A binder for this site on ribonuclease P protein component 4, from a Candidatus Helarchaeota archaeon, faced a mixed chemical problem. The target's helices presented hydrophobic side chains, which favor burial, among lysines and arginines, which need water or a polar partner. All structures and binding outcomes described here were computed, and none was measured.

The target sequence: MANRIIKRKKFIKKIASEQIIVLFEQAKQIFKEDPGKSQRYTDMARAISKKCKARIPGQYKIQICRHCKSYLMPGKNCRIRIRSNKKRHMTITCFNCKKSTRYYY

The starting binder, a nanobody: DVQLQASGGGSVQAGGSLRLSCVASQNITDFILMGWYRQVPGSQRERVALIVSDYTDYAGSVEGRFTISRDNAKNSIYLQMNNLKPEDSAVYYCRAFGDGDYWGQGTQVTVSS

Structure prediction before any mutation:
Amino acid sequence: MANRIIKRKKFIKKIASEQIIVLFEQAKQIFKEDPGKSQRYTDMARAISKKCKARIPGQYKIQICRHCKSYLMPGKNCRIRIRSNKKRHMTITCFNCKKSTRYYY
Amino acid sequence: DVQLQASGGGSVQAGGSLRLSCVASQNITDFILMGWYRQVPGSQRERVALIVSDYTDYAGSVEGRFTISRDNAKNSIYLQMNNLKPEDSAVYYCRAFGDGDYWGQGTQVTVSS
């Protein structure tokens, strides 16, 4: 019984993760032509992630403003700066909410 | 397990309309994702219309012509297809995903010139 529940949870998370990736790839693909639709795909992916407890992969997490949840396309609605004054990091500034998020690497 | 019964397909001339129905054997309010997909032989199944949470979305090729809706009291989702074109011909599958991933058996739509 416990083994069957674990297998079912893994299956659901696998399916949810696949759908999340599809939605983020579609959000990227349509952004230039329809940013509103791109945002809709991002919101759908976040809803699936929350409901199914499926983590959004890191490469897509940086494509969402941590503050306002806008889909981010560098050079269009956000700016990325690499700084190395003390620790090397990347700063992403969202033009929608004007807030910045710092990522260390 | 949840069973999905798709219906409403058929043959129509271009410019016509059809309404597809998909009835679920259990309450549909628990599914995070519901939608319609279509497939022609030799191709991958493609997304046509989705409801995810409170969001709806459509493939670009059907936007403005197709409308997805749901009726929670009847445990059903629908696809209203207007101004049909020959390229809309396919087998249409409904899907419901949440605590499982369920697909209907398909219903054939054929649009003649």
């Amino acid at each position: 019984m416990a083994n069957r529940i674990i297998k079912r949870k893994k299956f659901i998370k696998k399916i949810a993760s696949e759908q999340i990736i599809v939605l983020f790839e579609q959000a990227k693909q349509i952004f230039k032509e329809d940013p509103g639709k791109s945002q809709r795909y991002t919101d759908m992916a976040r809803a699936i992630s929350k409901k199914c407890k499926a983590r959004i992969p890191g490469q897509y997490k940086i494509q969402i403003c941590r503050h306002c949840k806008s889909y981010l396309m560098p050079g269009k609605n956000c700016r990325i700066r690499i700084r190395s004054n003390k620790k090397r990091h990347m700063t992403i500034t969202c033009f929608n909410c004007k807030k910045s998020t710092r990522y260390y690497y | 397990d949840v069973q999905l019964q798709a219906s409403g397909g058929g043959s129509v001339q271009a410019g016509g309309s059809l309404r597809l129905s998909c009835v679920a054997s259990q309450n549909i309010t628990d599914f995070i994702l519901m939608g319609w997909y279509r497939q022609v032989p030799g191709s991958q199944r493609e997304r046509v219309a989705l409801i995810v949470s409170d969001y709806t979305d459509y493939a670009g090729s059907v936007e403005g012509r197709f409308t997805i809706s749901r009726d929670n009291a009847k445990n059903s989702i629908y696809l209203q297809m207007n101004n049909l074109k020959p390229e809309d011909s396919a087998v249409y599958y409904c899907r419901a995903f949440g605590d499982g991933d369920y697909w209907g058996q398909g219903t054939q739509v054929t649009v003649s010139s």

Residues are numbered sequentially along each chain, not by an antibody scheme. Initially, Ile32 and Leu33 of the binder's CDR1 lay against target Ala47, Ile48, Lys51 and Gln19. In CDR2, Val52, Tyr55, Asp57 and Tyr58 followed the helical surface from target Lys37 to Ile48. CDR3 placed Phe97 on a hydrophobic patch and paired Asp99 with target Arg8. A script chose the substitutions, applying each set to the running best.

## Design 1: Asp57Glu

Asp57Glu, in CDR2, was predicted to weaken binding greatly. The aspartate had nestled among target Lys37, Arg40, Tyr41 and Met44, forming a salt bridge with the arginine and a hydrogen bond with the tyrosine. The glutamate variant could not be placed reliably. Since the charge was unchanged, the extra methylene probably put the carboxylate out of register. The starting design remained the running best.

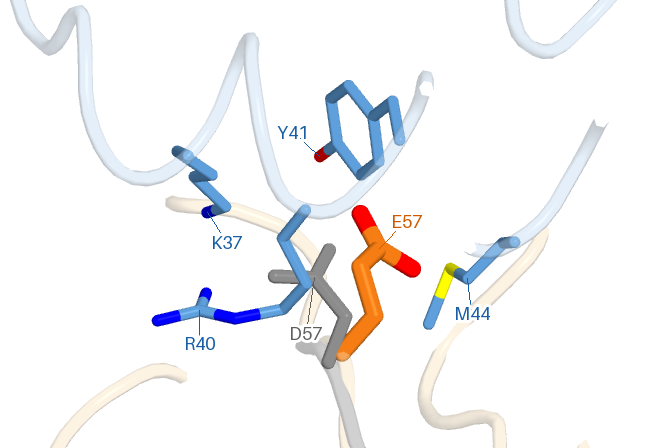
Asp57Glu laid onto the earlier pose, with the old side chain gray, the new one orange, and target Lys37, Arg40, Tyr41 and Met44 blue. Each close-up shows one of several predicted models, with close polar atoms joined by dashes; the text goes by what most predictions agree on, which may be fewer bonds.

## Design 2: Ser53Asp

With Ser53Asp in CDR2, predicted binding was stronger, and this became the running best. Serine and aspartate alike only grazed target Ala47, while framework Arg47 of the binder gained a hydrogen bond to target Gln26. Extra negative charge may have suited this basic surface, but the local contacts did not explain the gain.

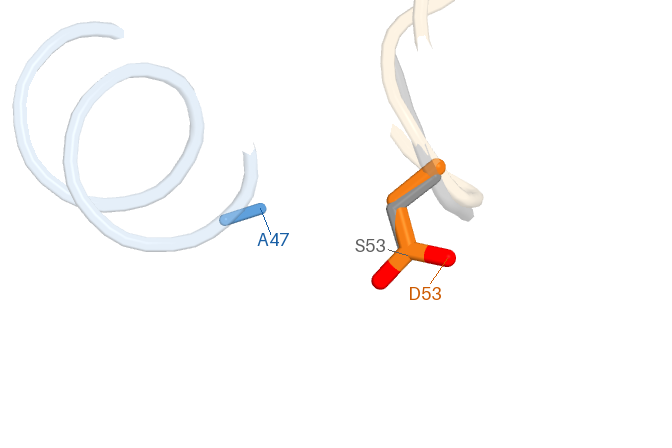
Ser53Asp beside target Ala47.

## Design 3: Asp53Ser and Phe97Ile

Combining the reversion Asp53Ser with Phe97Ile in CDR3 strengthened predicted binding again. Phe97 had covered target Ile12, Ile15, Ala16 and Cys52, whereas the smaller isoleucine rested on target Gln19 in a shifted pose. The backbones of binder Thr29 and Phe31 gained hydrogen bonds to target Lys51. Binder Ile32 traded target Ala47 and Lys51 for Ile15, and binder Tyr55 left target Arg40. Position 53 stayed peripheral.

This new running best differed from the start only by Phe97Ile, which therefore accounted for its advantage over the start. Removing the ring plausibly let CDR1 settle more favorably against the helices.

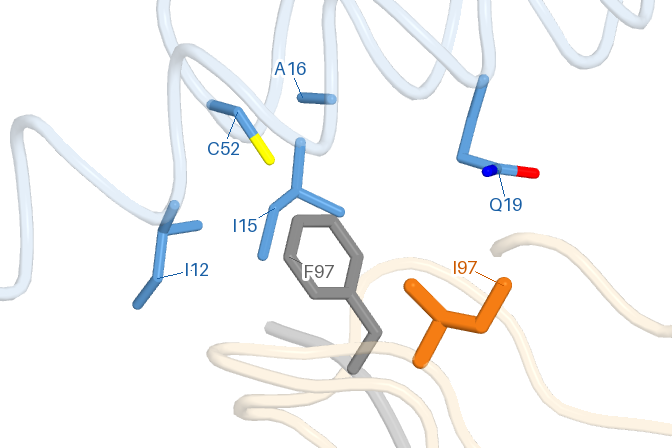
Phe97Ile with target Ile12, Ile15, Ala16, Gln19 and Cys52.

## Design 4: Val52Trp

Predicted binding was far weaker with Val52Trp in CDR2, and the substitution was dropped. Valine had fitted against target Met44 and Ile48, a compact hydrophobic contact. The tryptophan variant had no dependable binding orientation, suggesting that there was too little room for an indole.

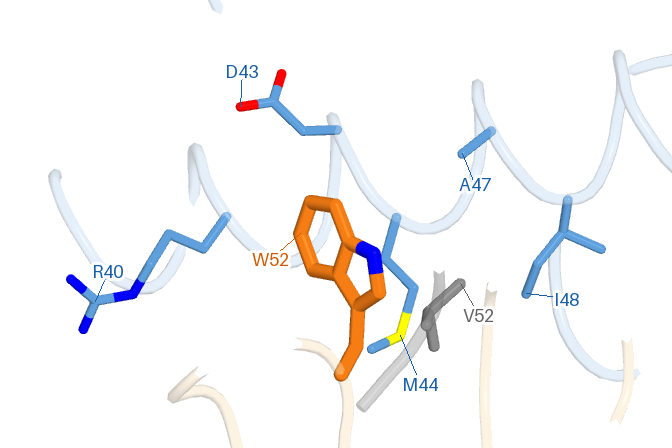
Val52Trp among target Arg40, Asp43, Met44, Ala47 and Ile48.

## Design 5: Val52Glu and Asp57Leu

Together, the CDR2 substitutions Val52Glu and Asp57Leu were predicted to weaken binding sharply, and neither was kept. No convincing complex emerged. The first put a charge where valine had met target Met44 and Ile48. The second removed a carboxylate that by now bridged target Lys37 and Arg40 and hydrogen-bonded to Tyr41. Either mismatch could have been responsible.

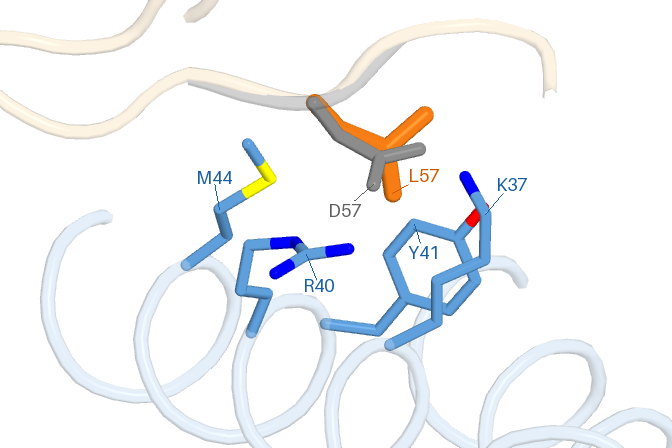
Asp57Leu laid onto the earlier pose, near target Lys37, Arg40, Tyr41 and Met44.

## Design 6: Gly98Asp

Gly98Asp, in CDR3, made predicted binding much weaker and was discarded. The glycine had only brushed target Ile15, so lost contacts could hardly explain why the variant's placement became uncertain. The loop may have needed glycine's backbone freedom, or lacked room for a charged side chain.

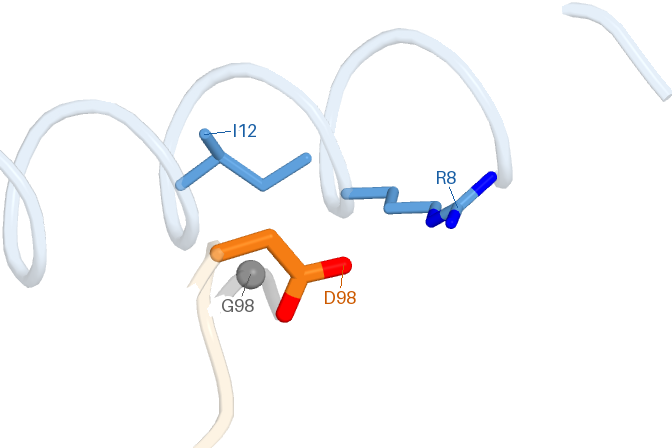
Gly98Asp superimposed on the earlier pose, with target Arg8 and Ile12.

## Design 7: Thr56Trp and Asp99Gln

Pairing Thr56Trp in CDR2 with Asp99Gln in CDR3 gave weaker predicted binding, so the running best stood. Thr56 had lightly touched target Arg40 and Met44, and the tryptophan variant made a backbone hydrogen bond with that arginine. Gln99 still lay against target Arg8 and Ile12 but, being neutral, gave up the salt bridge to Arg8. Binder Ile32 also lost target Ile48, and binder Leu33 lost target Gln19. The missing charge pair was a plausible cause, though neither substitution was tested alone.

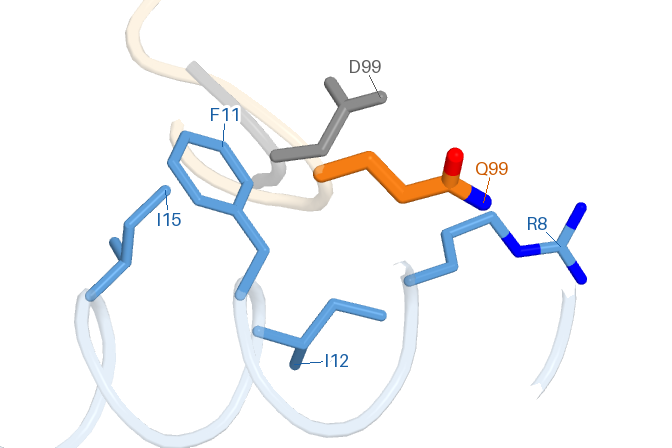
Asp99Gln with target Arg8, Phe11, Ile12 and Ile15.

## Design 8: Ile32Thr

The CDR1 substitution Ile32Thr was predicted to weaken binding and was not retained. Isoleucine had occupied the hydrophobic patch formed by target Ile15, Ala16, Ile48 and Cys52. The variant adopted a different pose, with threonine against target Gly58 and Ile62. A shorter side chain bearing a hydroxyl was presumably less able to hold the loop on the original patch.

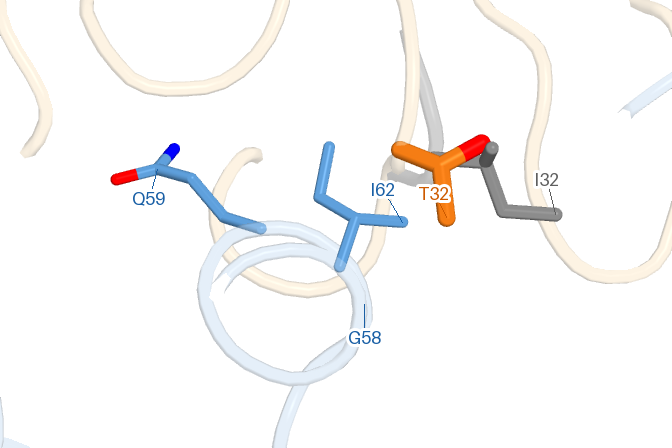
Ile32Thr near target Gly58, Gln59 and Ile62, with the old binder laid onto the new pose.

## Design 9: Ser53Asn

Ser53Asn left predicted binding about the same, and serine stayed. Where serine had skimmed target Ala47, asparagine reached target Lys51 with a hydrogen bond. However, binder Arg70 also came close to that lysine, and repulsion between the positive charges may have offset the new bond.

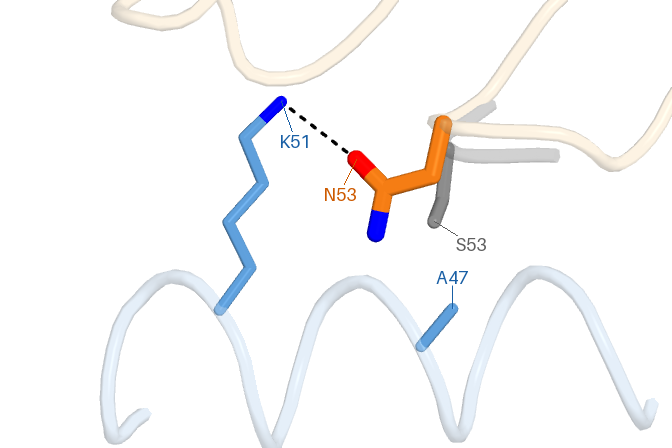
Ser53Asn beside target Ala47 and Lys51.

## Design 10: Thr56Ile

Predicted binding was essentially unchanged by Thr56Ile, which was not carried forward. Threonine's marginal contact with target Arg40 and Met44 gave way to a backbone hydrogen bond with Arg40, as with tryptophan earlier. Meanwhile, binder Ile32 lost target Ile15 and binder Leu33 lost target Gln19. The gain in CDR2 and the losses in CDR1 may have roughly cancelled.

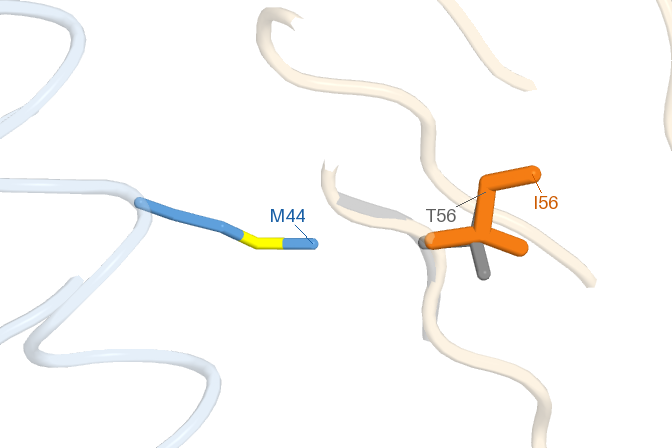
Thr56Ile next to target Met44.

## Design 11: Tyr55Leu

Tyr55Leu, in CDR2, was predicted to strengthen binding and joined Phe97Ile in the running best. Tyrosine had lain across target Asp43, Met44 and Ala47. Leucine kept the first two, and at the other end of the interface binder Asp99 picked up target Phe11. A smaller aliphatic group may have suited the flexible methionine and eased the overall fit, although the local contacts alone showed no clear advantage.

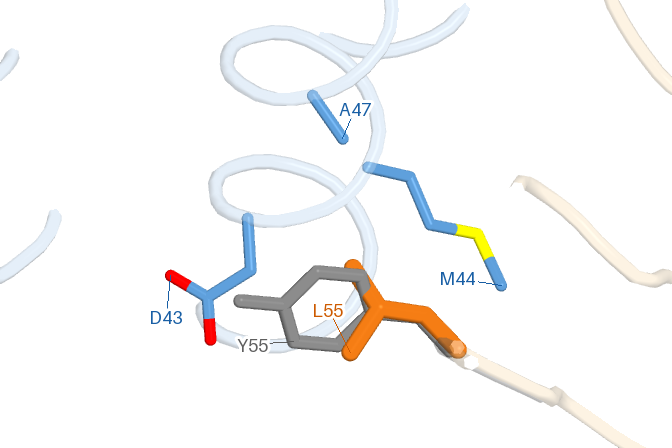
Tyr55Leu with target Asp43, Met44 and Ala47.

## Design 12: Phe31Glu and Ile97Tyr

With Phe31Glu in CDR1 and Ile97Tyr in CDR3, predicted binding was far weaker, and both were dropped. In a shifted pose, Tyr97 extended beyond isoleucine's partner, target Gln19, to touch Val22 and hydrogen-bond to Gln26. Binder Tyr97 and Leu33 made backbone hydrogen bonds with target Gln19, Leu33 reached target Leu23, and binder Asp30 formed a salt bridge with target Lys51.

Against these gains, binder positions 29 and 31 lost their backbone bonds to that lysine, and Ile32 lost target Ala16 and Ile48. Glu31 lay on target Ile12 and Cys52, poor company for a carboxylate. The new polar contacts apparently could not repay the disturbance of the hydrophobic patch, but the blame could not be assigned to one substitution.

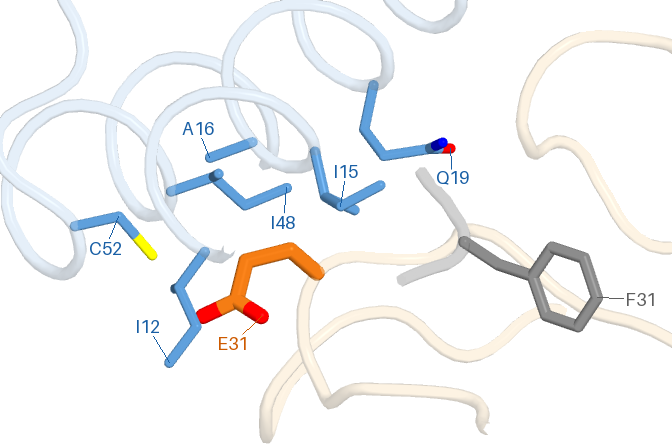
Phe31Glu with target Ile12, Ile15, Ala16, Gln19, Ile48 and Cys52, the old binder laid onto the new pose.

## Design 13: Leu50Lys and Tyr58Asp

Leu50Lys and Tyr58Asp, both in CDR2, greatly weakened predicted binding and were set aside. Leu50 had rested on target Met44, and Tyr58 had made a backbone hydrogen bond with target Lys37. The variant gave no trustworthy arrangement. Burying lysine against methionine would probably be costly, while aspartate could in principle preserve a backbone bond, but their effects were not separated.

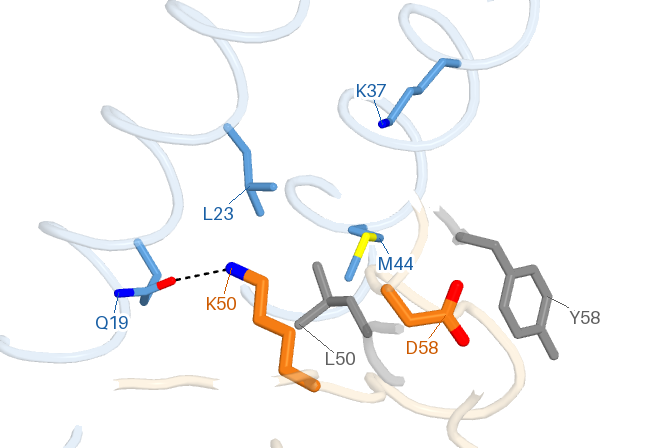
Leu50Lys and Tyr58Asp with target Gln19, Leu23, Lys37 and Met44.

## Design 14: Asp57Leu

On its own, Asp57Leu made predicted binding far weaker, so aspartate was retained. Leucine still sat against target Arg40 and Tyr41 and added Met44, while binder Ile32 gained target Cys52. Gone were the salt bridges to target Lys37 and Arg40 and the hydrogen bond to Tyr41. Because leucine resembles aspartate in shape, the result pointed to the carboxylate as the feature that mattered.

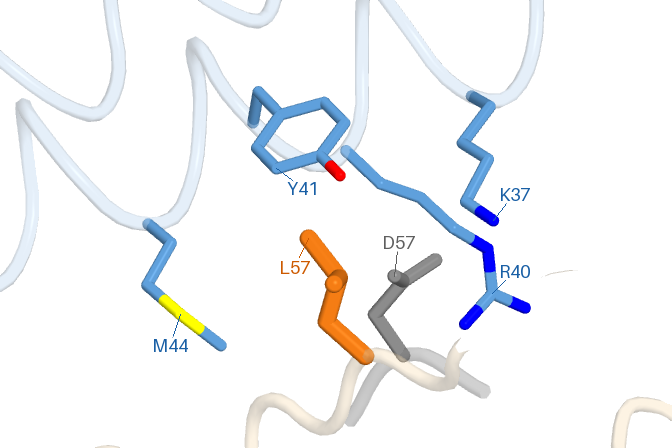
Asp57Leu among target Lys37, Arg40, Tyr41 and Met44.

## Design 15: Leu33His and Leu55Val

Leu33His in CDR1, combined with Leu55Val in CDR2, was predicted to weaken binding, and both leucines stayed. Histidine replaced packing against target Gln19 with a hydrogen bond, and valine kept target Asp43 and Met44. Binder Ile32, Val52 and Asp57 gained contact with target Cys52, Ala47 and Met44, respectively. However, binder Thr29, Arg47 and Asp57 lost their respective hydrogen bonds to target Lys51, Gln26 and Tyr41. Those scattered losses may have outweighed the gains, whichever substitution caused them.

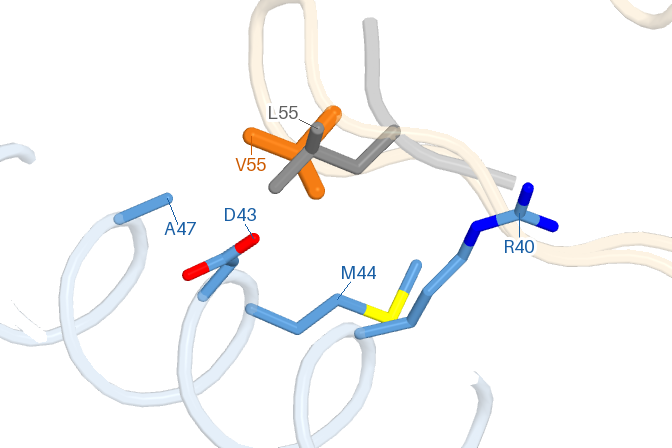
Leu55Val with target Arg40, Asp43, Met44 and Ala47.

## Design 16: Val52Trp

Val52Trp, now alongside Leu55, again gave much weaker predicted binding and was rejected. Replacing the valine that met target Met44 and Ile48 once more left the complex ill-defined. Shrinking nearby binder residue 55 had apparently not made room for tryptophan.

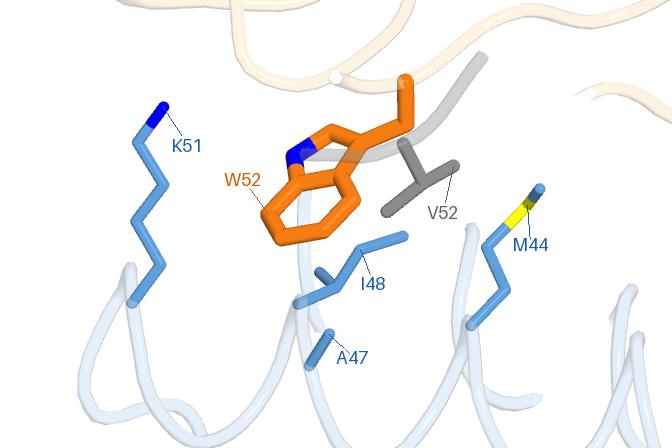
Val52Trp near target Met44, Ala47, Ile48 and Lys51.

## Design 17: Ile32Val and Asp57Leu

Ile32Val with Asp57Leu was predicted to weaken binding severely, leaving the running best in place. Ile32 had spanned target Ile12, Ile15, Ala16 and Ile48, whereas valine reached only target Cys52, although binder Ile97 gained target Ile15. Leu57 touched target Tyr41 and Met44 without aspartate's salt bridges or hydrogen bond. Since Asp57Leu alone had caused a large loss, the valine's own cost remained unknown.

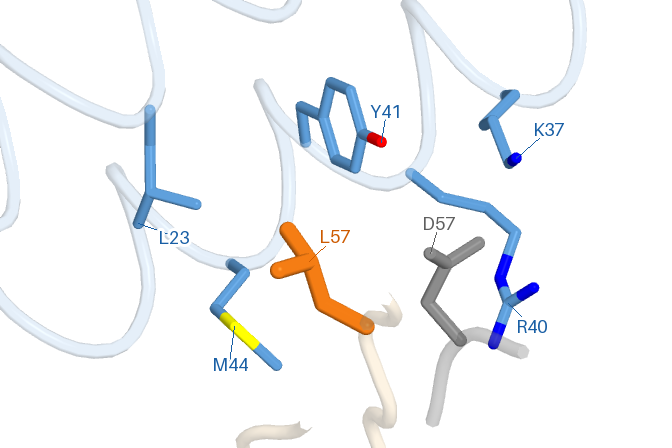
Asp57Leu with target Leu23, Lys37, Arg40, Tyr41 and Met44.

## The final design and what the target favored

Design 11 was the best overall. It carried Tyr55Leu and Phe97Ile, and its predicted binding was far stronger than that of the start, with a confidently modelled interface.

Its sequence: DVQLQASGGGSVQAGGSLRLSCVASQNITDFILMGWYRQVPGSQRERVALIVSDLTDYAGSVEGRFTISRDNAKNSIYLQMNNLKPEDSAVYYCRAIGDGDYWGQGTQVTVSS

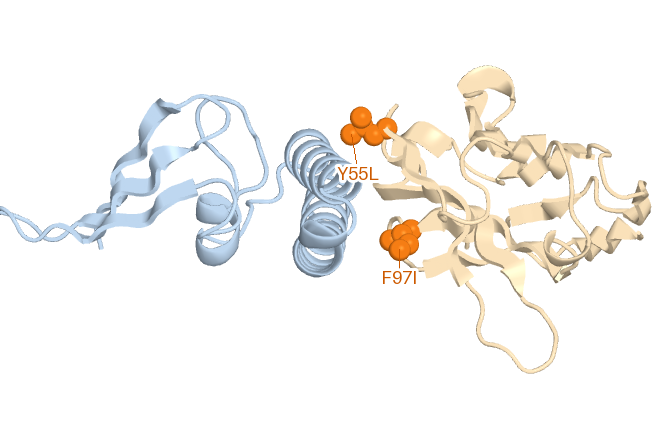
The final complex, with the target pale blue, the binder pale orange and the side chains from Tyr55Leu and Phe97Ile as orange spheres.

The predictions favored compact aliphatic side chains across the middle of the site. Binder Ile32 covered target Ile12, Ile15, Ala16 and Ile48, while binder Leu50, Val52 and Leu55 gathered around target Met44, and binder Leu33 and Ile97 met target Gln19. Around this core, they favored specific polar partners, above all Asp57 facing target Lys37, Arg40 and Tyr41, and less certainly Asp99 facing target Arg8. Backbone hydrogen bonds tied binder Thr29 and Phe31 to target Lys51 and binder Tyr58 to target Lys37, while framework Arg47 bonded to target Gln26 and Tyr41.

Binder positions 53 and 56 tolerated some change. Elsewhere on the binder, the predictions argued against lengthening Asp57 or making it hydrophobic, putting a bulky ring at 52, making 32 small and polar, or replacing Gly98 with aspartate. Charges at 31, 50, 52 and 58 also looked unfavorable, though they appeared only in paired substitutions. New hydrogen bonds tended to bring no predicted benefit when established contacts were lost along the way.